Interviewer: The target is a rhodanese domain-containing protein from Coccomyxa: MPIGFIEGKELAALLRGPEKASTCVLDVRDADFAGGHIPGVLNIWSDEFAGDDSVDSIIKQHAFTQYKMIVVTCFMSQQRGPSCARRVDSRLEMLNDPGRPAVKVLYGGMRKFKQDYAGQPDLLEDC

The starting binder is an antibody Fv: VH: EVQLVESGGGLVKPGGSLKLSCTASGFTFSKYDMSWVRQTPEKRLEWVAFISRGGKLKYYPDTVKGRFTISRDNAENTLYLQMSSLKSEDTAIYYCARVDDSGLAYWGLGTTLTVSS VL: DIQMTQSPSSLSASLGGRVTITCKASQDVYKQLAWYQHKPGKGPRLLIHYADELLPGIPSRFSGSGSGRDYSFSISNLEPEDVATYYCLQVLFLYSFGAGTKLELK

Predicted starting complex, target first:
Amino acid sequence: MPIGFIEGKELAALLRGPEKASTCVLDVRDADFAGGHIPGVLNIWSDEFAGDDSVDSIIKQHAFTQYKMIVVTCFMSQQRGPSCARRVDSRLEMLNDPGRPAVKVLYGGMRKFKQDYAGQPDLLEDC
Amino acid sequence: EVQLVESGGGLVKPGGSLKLSCTASGFTFSKYDMSWVRQTPEKRLEWVAFISRGGKLKYYPDTVKGRFTISRDNAENTLYLQMSSLKSEDTAIYYCARVDDSGLAYWGLGTTLTVSS
Amino acid sequence: DIQMTQSPSSLSASLGGRVTITCKASQDVYKQLAWYQHKPGKGPRLLIHYADELLPGIPSRFSGSGSGRDYSFSISNLEPEDVATYYCLQVLFLYSFGAGTKLELK
């Protein structure tokens, strides 16, 4: 099951435009969440995605089906992000909802996003 | 400085069991995911197990799934690999590696497992 | 599971020369690809991540490139310490290593 990536510039455009309310940013960092994050981000540690029941509960609790896009990130988007994104996408597919959100991983993770958008508080807070 | 020290390797007969340990120092162990990787006698590198920093997410390739169990004790800064139903193809040097989001960034020097009748 | 096809299996080159090693993934890995150097008696050393980003302290004569399924790694101005086996690794989902390329000097 391939998972797509989204560039930081595209995510920034979504967050600054009319699609902001229909875009969920899911940051799966844990202790390394410190040092800056996207305002309004949903932070759920990657360990919480270990089982299907846990993922189903997260989808329900945070109403993932109401978004057009779920953008998953971690620090570099090289394991935690892609893994969690695949699990979310797989469980959403099981719902067989033709209107289900697209699930994407932030290319370059928060490391690149923080570099690219330093000093822009609409995109990064608590730096 | 980051240090990873593997131990527990040895000579085991096919079908046997062995538990490897990896002791970590020079960093906050509980902040990092960990992996085991082995180097076969043919000099191929094969990933064999992954565990998340909180210990809940575990992954294995099909070649060892059901036979190997990765675990960690964050209070003791120690990573483990419990191996059972060992086969001759499990003969290798076993490395523990610290997982950063950038990949497998730091490795130990390895411990050798030989599975031989 | 993502398969990595690395070639060639071995190389022989002269000091000061240049070599190129390739890896092809069975599917798009979105530049989630690393290159390692491995010498006997030591653990593998991470040289490059994100296909083309050098780790701190790695000499600029090492380079990486590629996207999609096709990736390349080059060493220019070869030095004696570059004698090693080199591996690619995809880190998109799980881990898959290429089979390795043994580099020797003529």
């Amino acid at each position: 099951m391939p998972i797509g990536f989204i560039e930081g510039k595209e995510l920034a455009a979504l967050l600054r435009g009319p699609e902001k309310a229909s875009t969920c940013v899911l940051d799966v960092r844990d202790a390394d969440f410190a040092g800056g994050h996207i305002p309004g981000v949903l932070n759920i540690w990657s360990d919480e995605f270990a089982g299907d029941d846990s993922v189903d509960s997260i989808i329900k609790q945070h109403a993932f089906t109401q978004y057009k896009m779920i953008v998953v990130t971690c620090f570099m988007s090289q394991q935690r992000g892609p893994s969690c994104a695949r699990r979310v996408d797989s469980r959403l597919e099981m719902l067989n909802d033709p209107g289900r959100p697209a699930v994407k991983v932030l290319y370059g993770g928060m490391r690149k996003f923080k570099q690219d958008y330093a000093g822009q508080p609409d995109l990064l807070e608590d730096c | 400085e980051v240090q990873l020290v593997e131990s527990g390797g040895g000579l085991v007969k096919p079908g046997g069991s062995l538990k490897l340990s990896c002791t970590a120092s020079g960093f906050t162990f509980s902040k990092y995911d960990m992996s085991w990787v082995r180097q076969t006698p043919e000099k191929r590198l094969e990933w064999v197990a992954f565990i998340s920093r909180g210990g809940k997410l575990k992954y294995y390739p099909d070649t060892v799934k059901g036979r190997f169990t990765i675990s960690r004790d964050n209070a003791e800064n120690t990573l483990y690999l419990q191996m059972s139903s060992l086969k001759s193809e499990d003969t290798a040097i076993y490395y523990c590696a610290r997982v950063d989001d950038s990949g497998l960034a730091y490795w130990g020097l390895g411990t050798t497992l030989t599975v031989s009748s | 599971d993502i398969q990595m096809t690395q070639s060639p299996s071995s190389l022989s080159a002269s000091l000061g020369g240049r070599v190129t090693i390739t890896c092809k993934a069975s599917q798009d890995v979105y530049k989630q690809l690393a290159w390692y150097q491995h010498k006997p008696g030591k653990g593998p050393r991470l040289l490059i991540h994100y296909a083309d980003e050098l780790l701190p302290g790695i000499p600029s004569r090492f380079s990486g490139s590629g996207s999609g399924r096709d990736y390349s790694f080059s060493i220019s101005n070869l030095e004696p310490e570059d004698v090693a086996t080199y591996y690619c690794l995809q880190v998109l989902f799980l881990y898959s290593f290429g089979a390795g390329t043994k580099l020797e000097l003529k």

Where do they meet?

Designer: The heavy chain faces Asp30, Asp47, Glu48, Arg80 and Arg87; the light chain covers Phe5, Arg86, Arg111 and the loop holding Met76, Gln78 and Gln79. Binder residues carry H: or L:, numbered sequentially along each chain; target residues have no prefix. All structures and outcomes here are computed, not measured.

Interviewer: How would L:p.Gln32Ala + L:p.Tyr50Phe fare against the start?

Designer: Likely far better, so this becomes the running best. L:Gln32 touches Phe5 and hydrogen-bonds to Gln78; alanine just rests against Gln78. Phenylalanine gives up the tyrosine's bond to the Met76 backbone and lies against Met76 and Tyr107. L:Val91 and L:Leu92 now pair with the Gln79 backbone. Trimming may let the loop settle closer, though neither mutation can be credited alone.

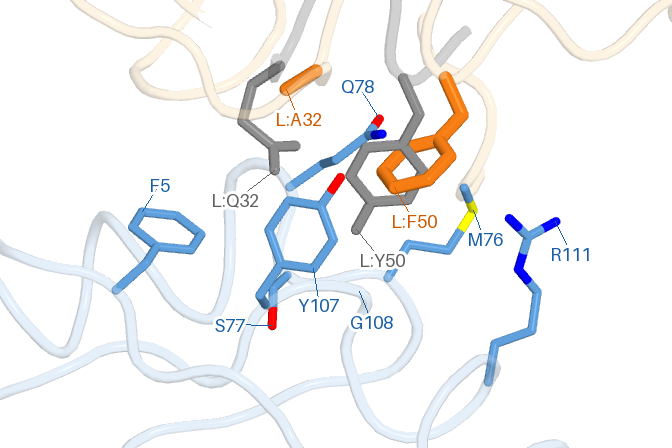
L:p.Gln32Ala + L:p.Tyr50Phe near Met76, Gln78 and Tyr107, with old side chains gray, new ones orange and target residues blue. Throughout, dashed lines are the polar contacts of just the one model drawn; the text goes by what most predictions agree on, which may be fewer bonds.

Interviewer: Does binding get worse or better with H:p.Tyr59His + L:p.Phe93Gln?

Designer: Much worse, most likely. Histidine loses the tyrosine's hydrogen bond and packing with Arg87. Glutamine only grazes Arg86, where phenylalanine covers Ile3, Pro82 and Arg86. The backbone pairing with Gln79 goes too.

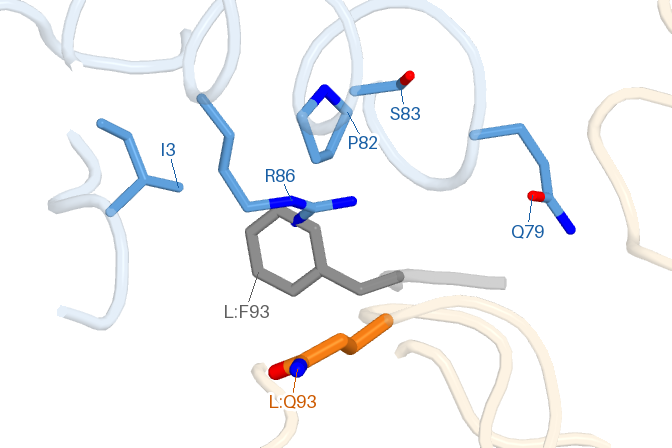
L:p.Phe93Gln beside Ile3, Pro82 and Arg86.

Interviewer: Up, down or flat after L:p.Phe93Ile?

Designer: Predicted flat, so the running best stands. Isoleucine loses Ile3 but keeps Pro82 and Arg86, suggesting that a nonpolar side chain suffices without a ring.

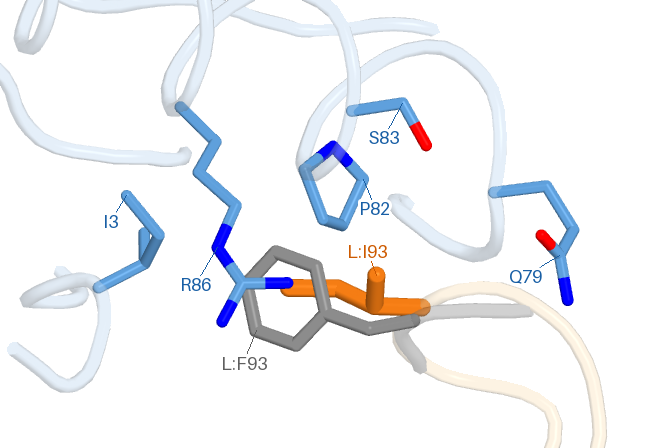
L:p.Phe93Ile beside Ile3, Pro82 and Arg86.

Interviewer: Suppose we introduce L:p.Phe93Arg. What happens?

Designer: Predicted binding drops sharply, and no reliable pose emerges. A positive charge replacing the ring beside Pro82 and Arg86 would plausibly be repelled by that arginine.

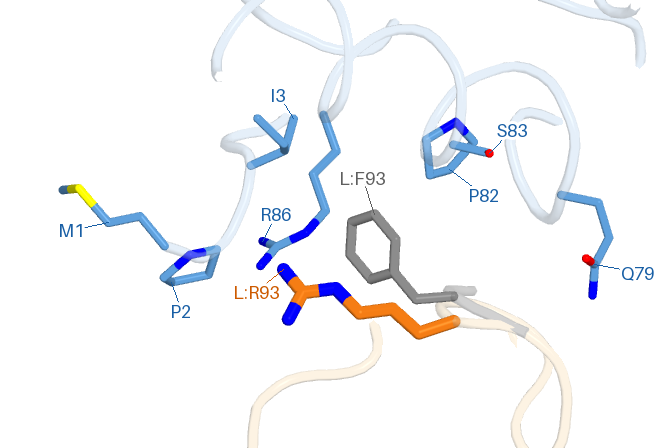
L:p.Phe93Arg near Pro82 and Arg86.

Interviewer: Is binding lower or higher after L:p.Val91Thr?

Designer: Higher, in the prediction, and we carry it forward. Threonine is shaped like valine, but its hydroxyl turns simple contact with Gln78 into a hydrogen bond, while its backbone still bonds to Gln79. That apparently outweighs losing the salt bridge between H:Asp101 and Arg80.

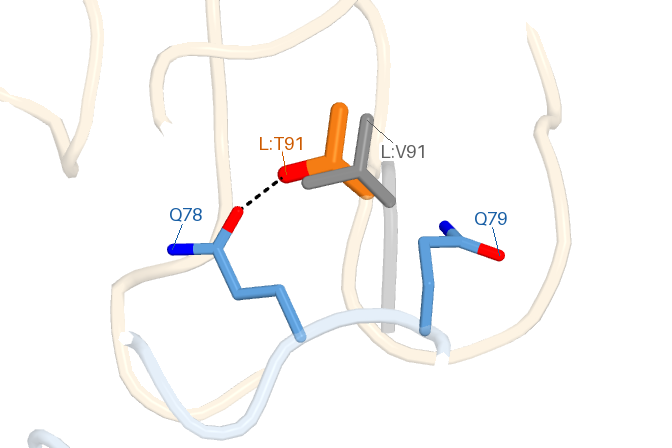
L:p.Val91Thr beside Gln78 and Gln79.

Interviewer: Does L:p.Leu94Gly compromise recognition?

Designer: Yes, predicted recognition suffers badly. The backbone bond from this CDR-L3 position to Gln79 disappears, and H:Leu57 slips off Ser46 and Asp47. Glycine may loosen the loop in this setting.

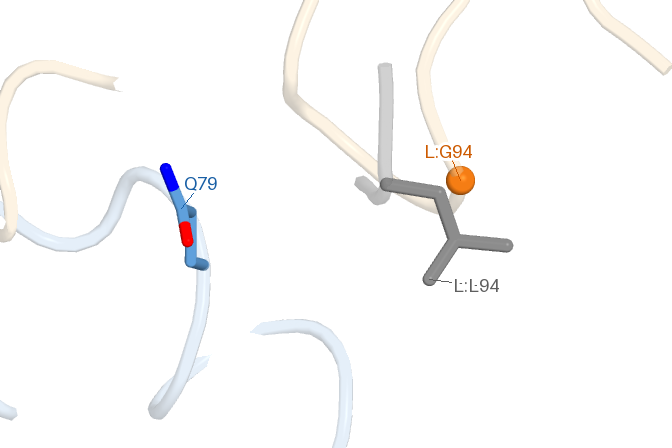
L:p.Leu94Gly beside Gln79.

Interviewer: How would H:p.Leu57Phe + H:p.Tyr59Leu fare against the running best?

Designer: Likely worse. Phenylalanine trades Ser46 and Asp47 for Phe49, Ser83, Cys84 and Arg87, keeping Ala50. But leucine cannot make the tyrosine's hydrogen bond to Arg87, and H:Lys56 loses its salt bridge with Glu48. The added packing seemingly doesn't repay those polar losses.

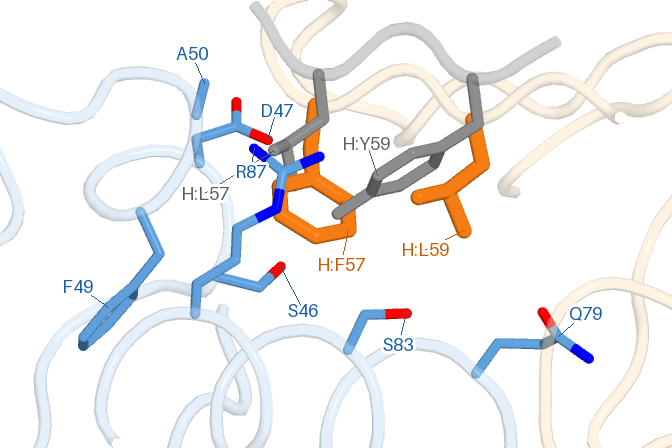
H:p.Leu57Phe + H:p.Tyr59Leu near Asp47, Phe49, Ala50 and Arg87.

Interviewer: Worse or better with L:p.Phe93Ile + L:p.Leu94Gly?

Designer: Better, most likely, and both join the running best. Isoleucine adds Pro82 to the phenylalanine's current contacts, Ser83 and Arg86, and this time glycine keeps the backbone bond to Gln79. Separately, the isoleucine was neutral, before L:Thr91 arrived, and the glycine very costly. Perhaps together they let the loop adopt a shape neither allows alone.

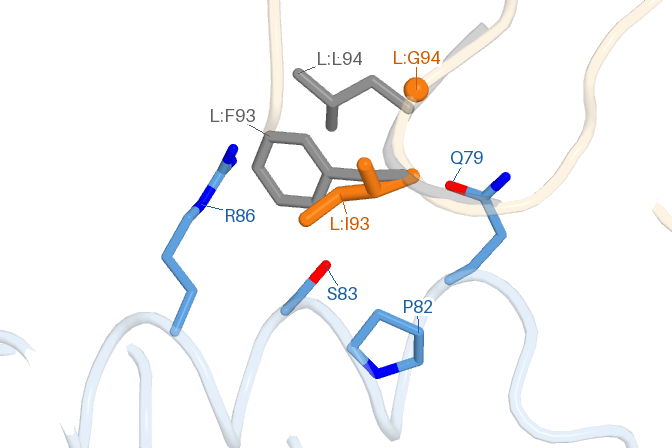
L:p.Phe93Ile + L:p.Leu94Gly near Gln79, Pro82, Ser83 and Arg86.

Interviewer: Up, down or flat after H:p.Asp33Val + H:p.Leu57Arg?

Designer: Predicted far down, with no dependable pose. H:Asp33 only skims Arg80, while H:Leu57 nestles against Ser46, Ala50 and Arg87. Removing an acid near one arginine and adding a positive charge near another could both hurt.

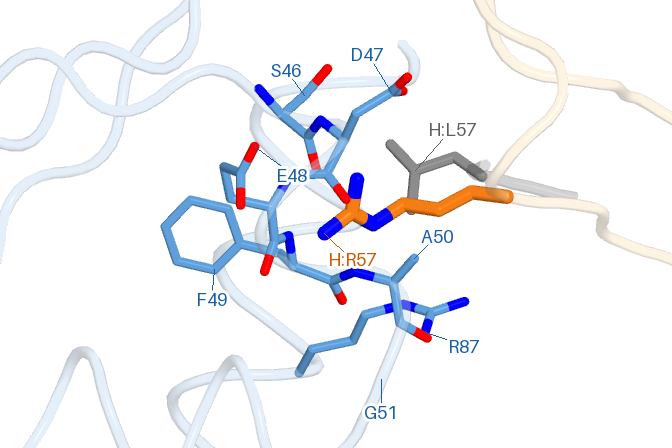
H:p.Leu57Arg, laid onto the earlier design's pose, near Ser46, Ala50 and Arg87.

Interviewer: What happens if we introduce L:p.Phe50Trp?

Designer: Predicted binding stays about level, so phenylalanine remains. Tryptophan keeps Tyr107 and also reaches Gly108. There seems to be room for a larger ring, but little reward.

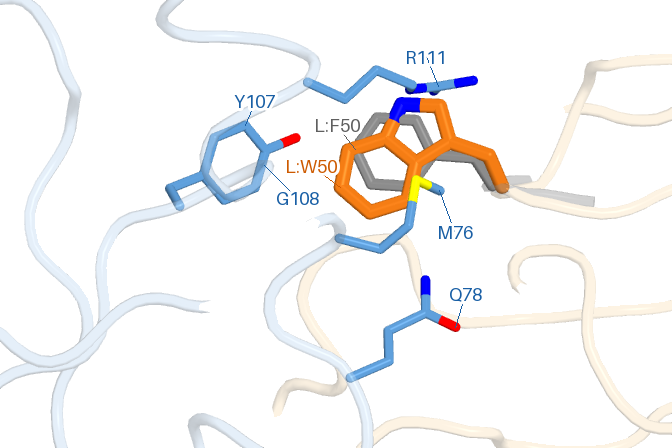
L:p.Phe50Trp beside Tyr107 and Gly108.

Interviewer: Lower or higher after H:p.Leu57Tyr + L:p.Tyr30Leu?

Designer: Much lower, by prediction, and the pose is too uncertain to read new contacts. Tyrosine may crowd the leucine's spot by Ser46, Ala50 and Arg87, while replacing L:Tyr30 removes a ring from Phe5 and Tyr107. Either could be responsible.

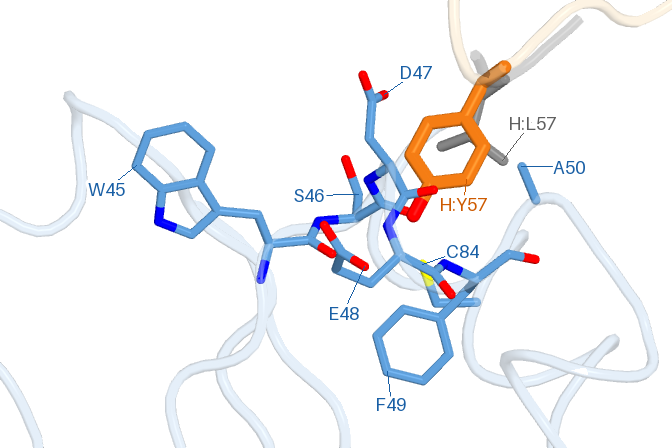
H:p.Leu57Tyr, laid onto the earlier design's pose, near Ser46, Phe49 and Ala50.

Interviewer: Does H:p.Arg53Glu + H:p.Lys58Trp compromise recognition?

Designer: Yes, severely, in the model. H:Arg53 forms a salt bridge with Asp30, despite Arg80 nearby; glutamate sets a negative charge against that aspartate instead. H:Lys58 merely brushes Arg87, and tryptophan finds no lasting contact. The charge reversal is the likelier cause, though this round doesn't isolate it.

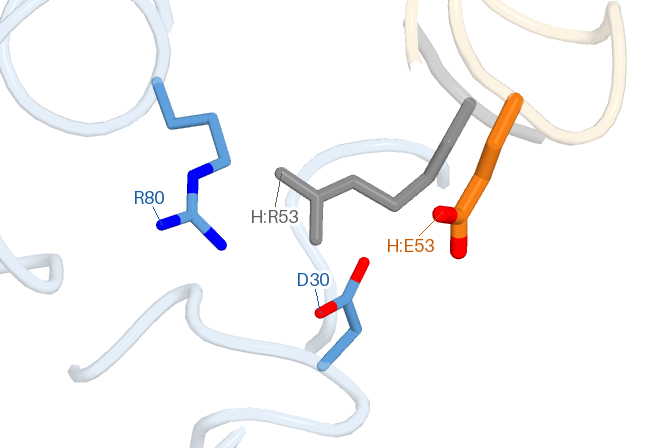
H:p.Arg53Glu beside Asp30 and Arg80.

Interviewer: How would L:p.Thr91Leu fare?

Designer: Likely worse than the running best. The backbone bond to Gln79 survives, but leucine can only lean on Gln78. Like valine, it lacks a hydroxyl, which supports the idea that threonine's hydrogen bond matters.

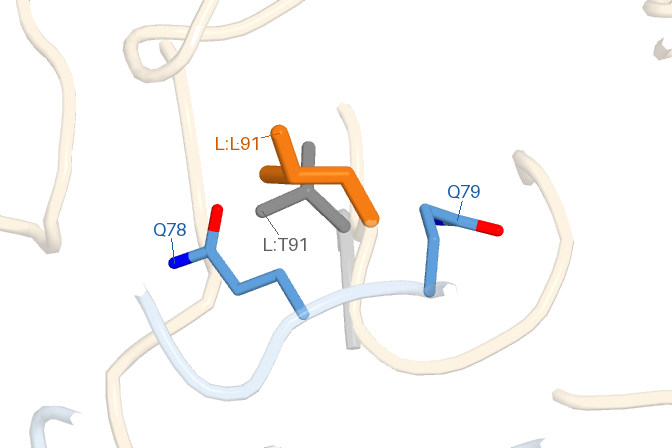
L:p.Thr91Leu beside Gln78 and Gln79.

Interviewer: And worse or better with H:p.Asp101Tyr + L:p.Leu92Met?

Designer: Far worse, most likely, and the binder docks differently. Tyrosine leaves the aspartate's Phe75 and Met76 for Phe5, Gln78 and Tyr107. Methionine abandons Phe5 and the Gln79 backbone for Met69 and Lys104. These contacts belong to another pose, so they don't reveal which mutation upsets the original.

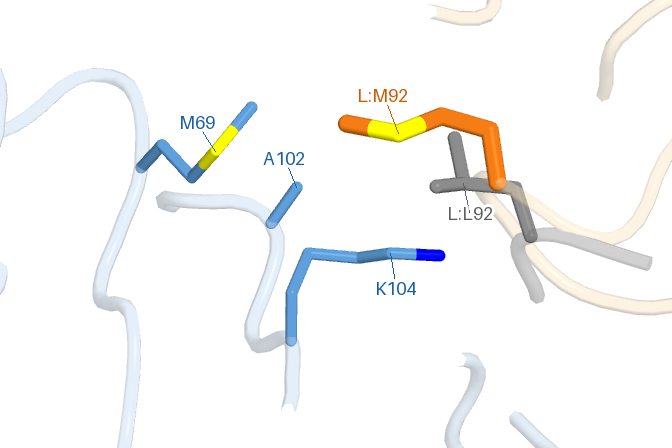
L:p.Leu92Met near Met69 and Lys104, with the old binder laid onto the new pose.

Interviewer: Which design is best overall?

Designer: The one from round eight, carrying L:p.Gln32Ala + L:p.Tyr50Phe + L:p.Val91Thr + L:p.Phe93Ile + L:p.Leu94Gly. Its modelled interface is confident, and it is predicted to bind far better than the start: VH: EVQLVESGGGLVKPGGSLKLSCTASGFTFSKYDMSWVRQTPEKRLEWVAFISRGGKLKYYPDTVKGRFTISRDNAENTLYLQMSSLKSEDTAIYYCARVDDSGLAYWGLGTTLTVSS VL: DIQMTQSPSSLSASLGGRVTITCKASQDVYKALAWYQHKPGKGPRLLIHFADELLPGIPSRFSGSGSGRDYSFSISNLEPEDVATYYCLQTLIGYSFGAGTKLELK

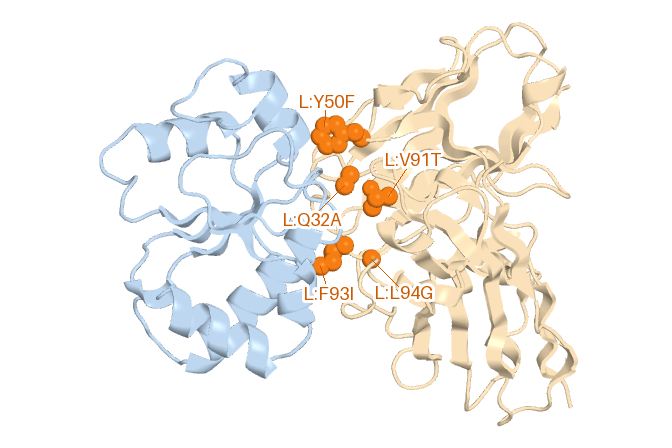
The final complex, target pale blue and binder pale orange, with side chains that differ from the start as orange spheres.

Interviewer: So what does this target want?

Designer: The predictions favor a CDR-L3 that grips the glutamine loop: a hydroxyl at L:91 for Gln78, and backbone bonds from L:91, L:92 and L:94 to Gln79. Around it, they favor a nonpolar L:93 against Pro82 and Arg86, a small L:32 together with an aromatic L:50 by Tyr107, and L:Tyr30 retained over Phe5.

The heavy chain does best unchanged, with H:Arg53 and H:Lys56 meeting Asp30 and Glu48, H:Leu57 by Ala50, H:Tyr59 by Ser83 and H:Asp101 against Phe75 and Met76, although its mutations were only tested in pairs. The predictions argue against like charges facing Asp30, Arg86 or Arg87, and against glycine at L:94 without isoleucine beside it.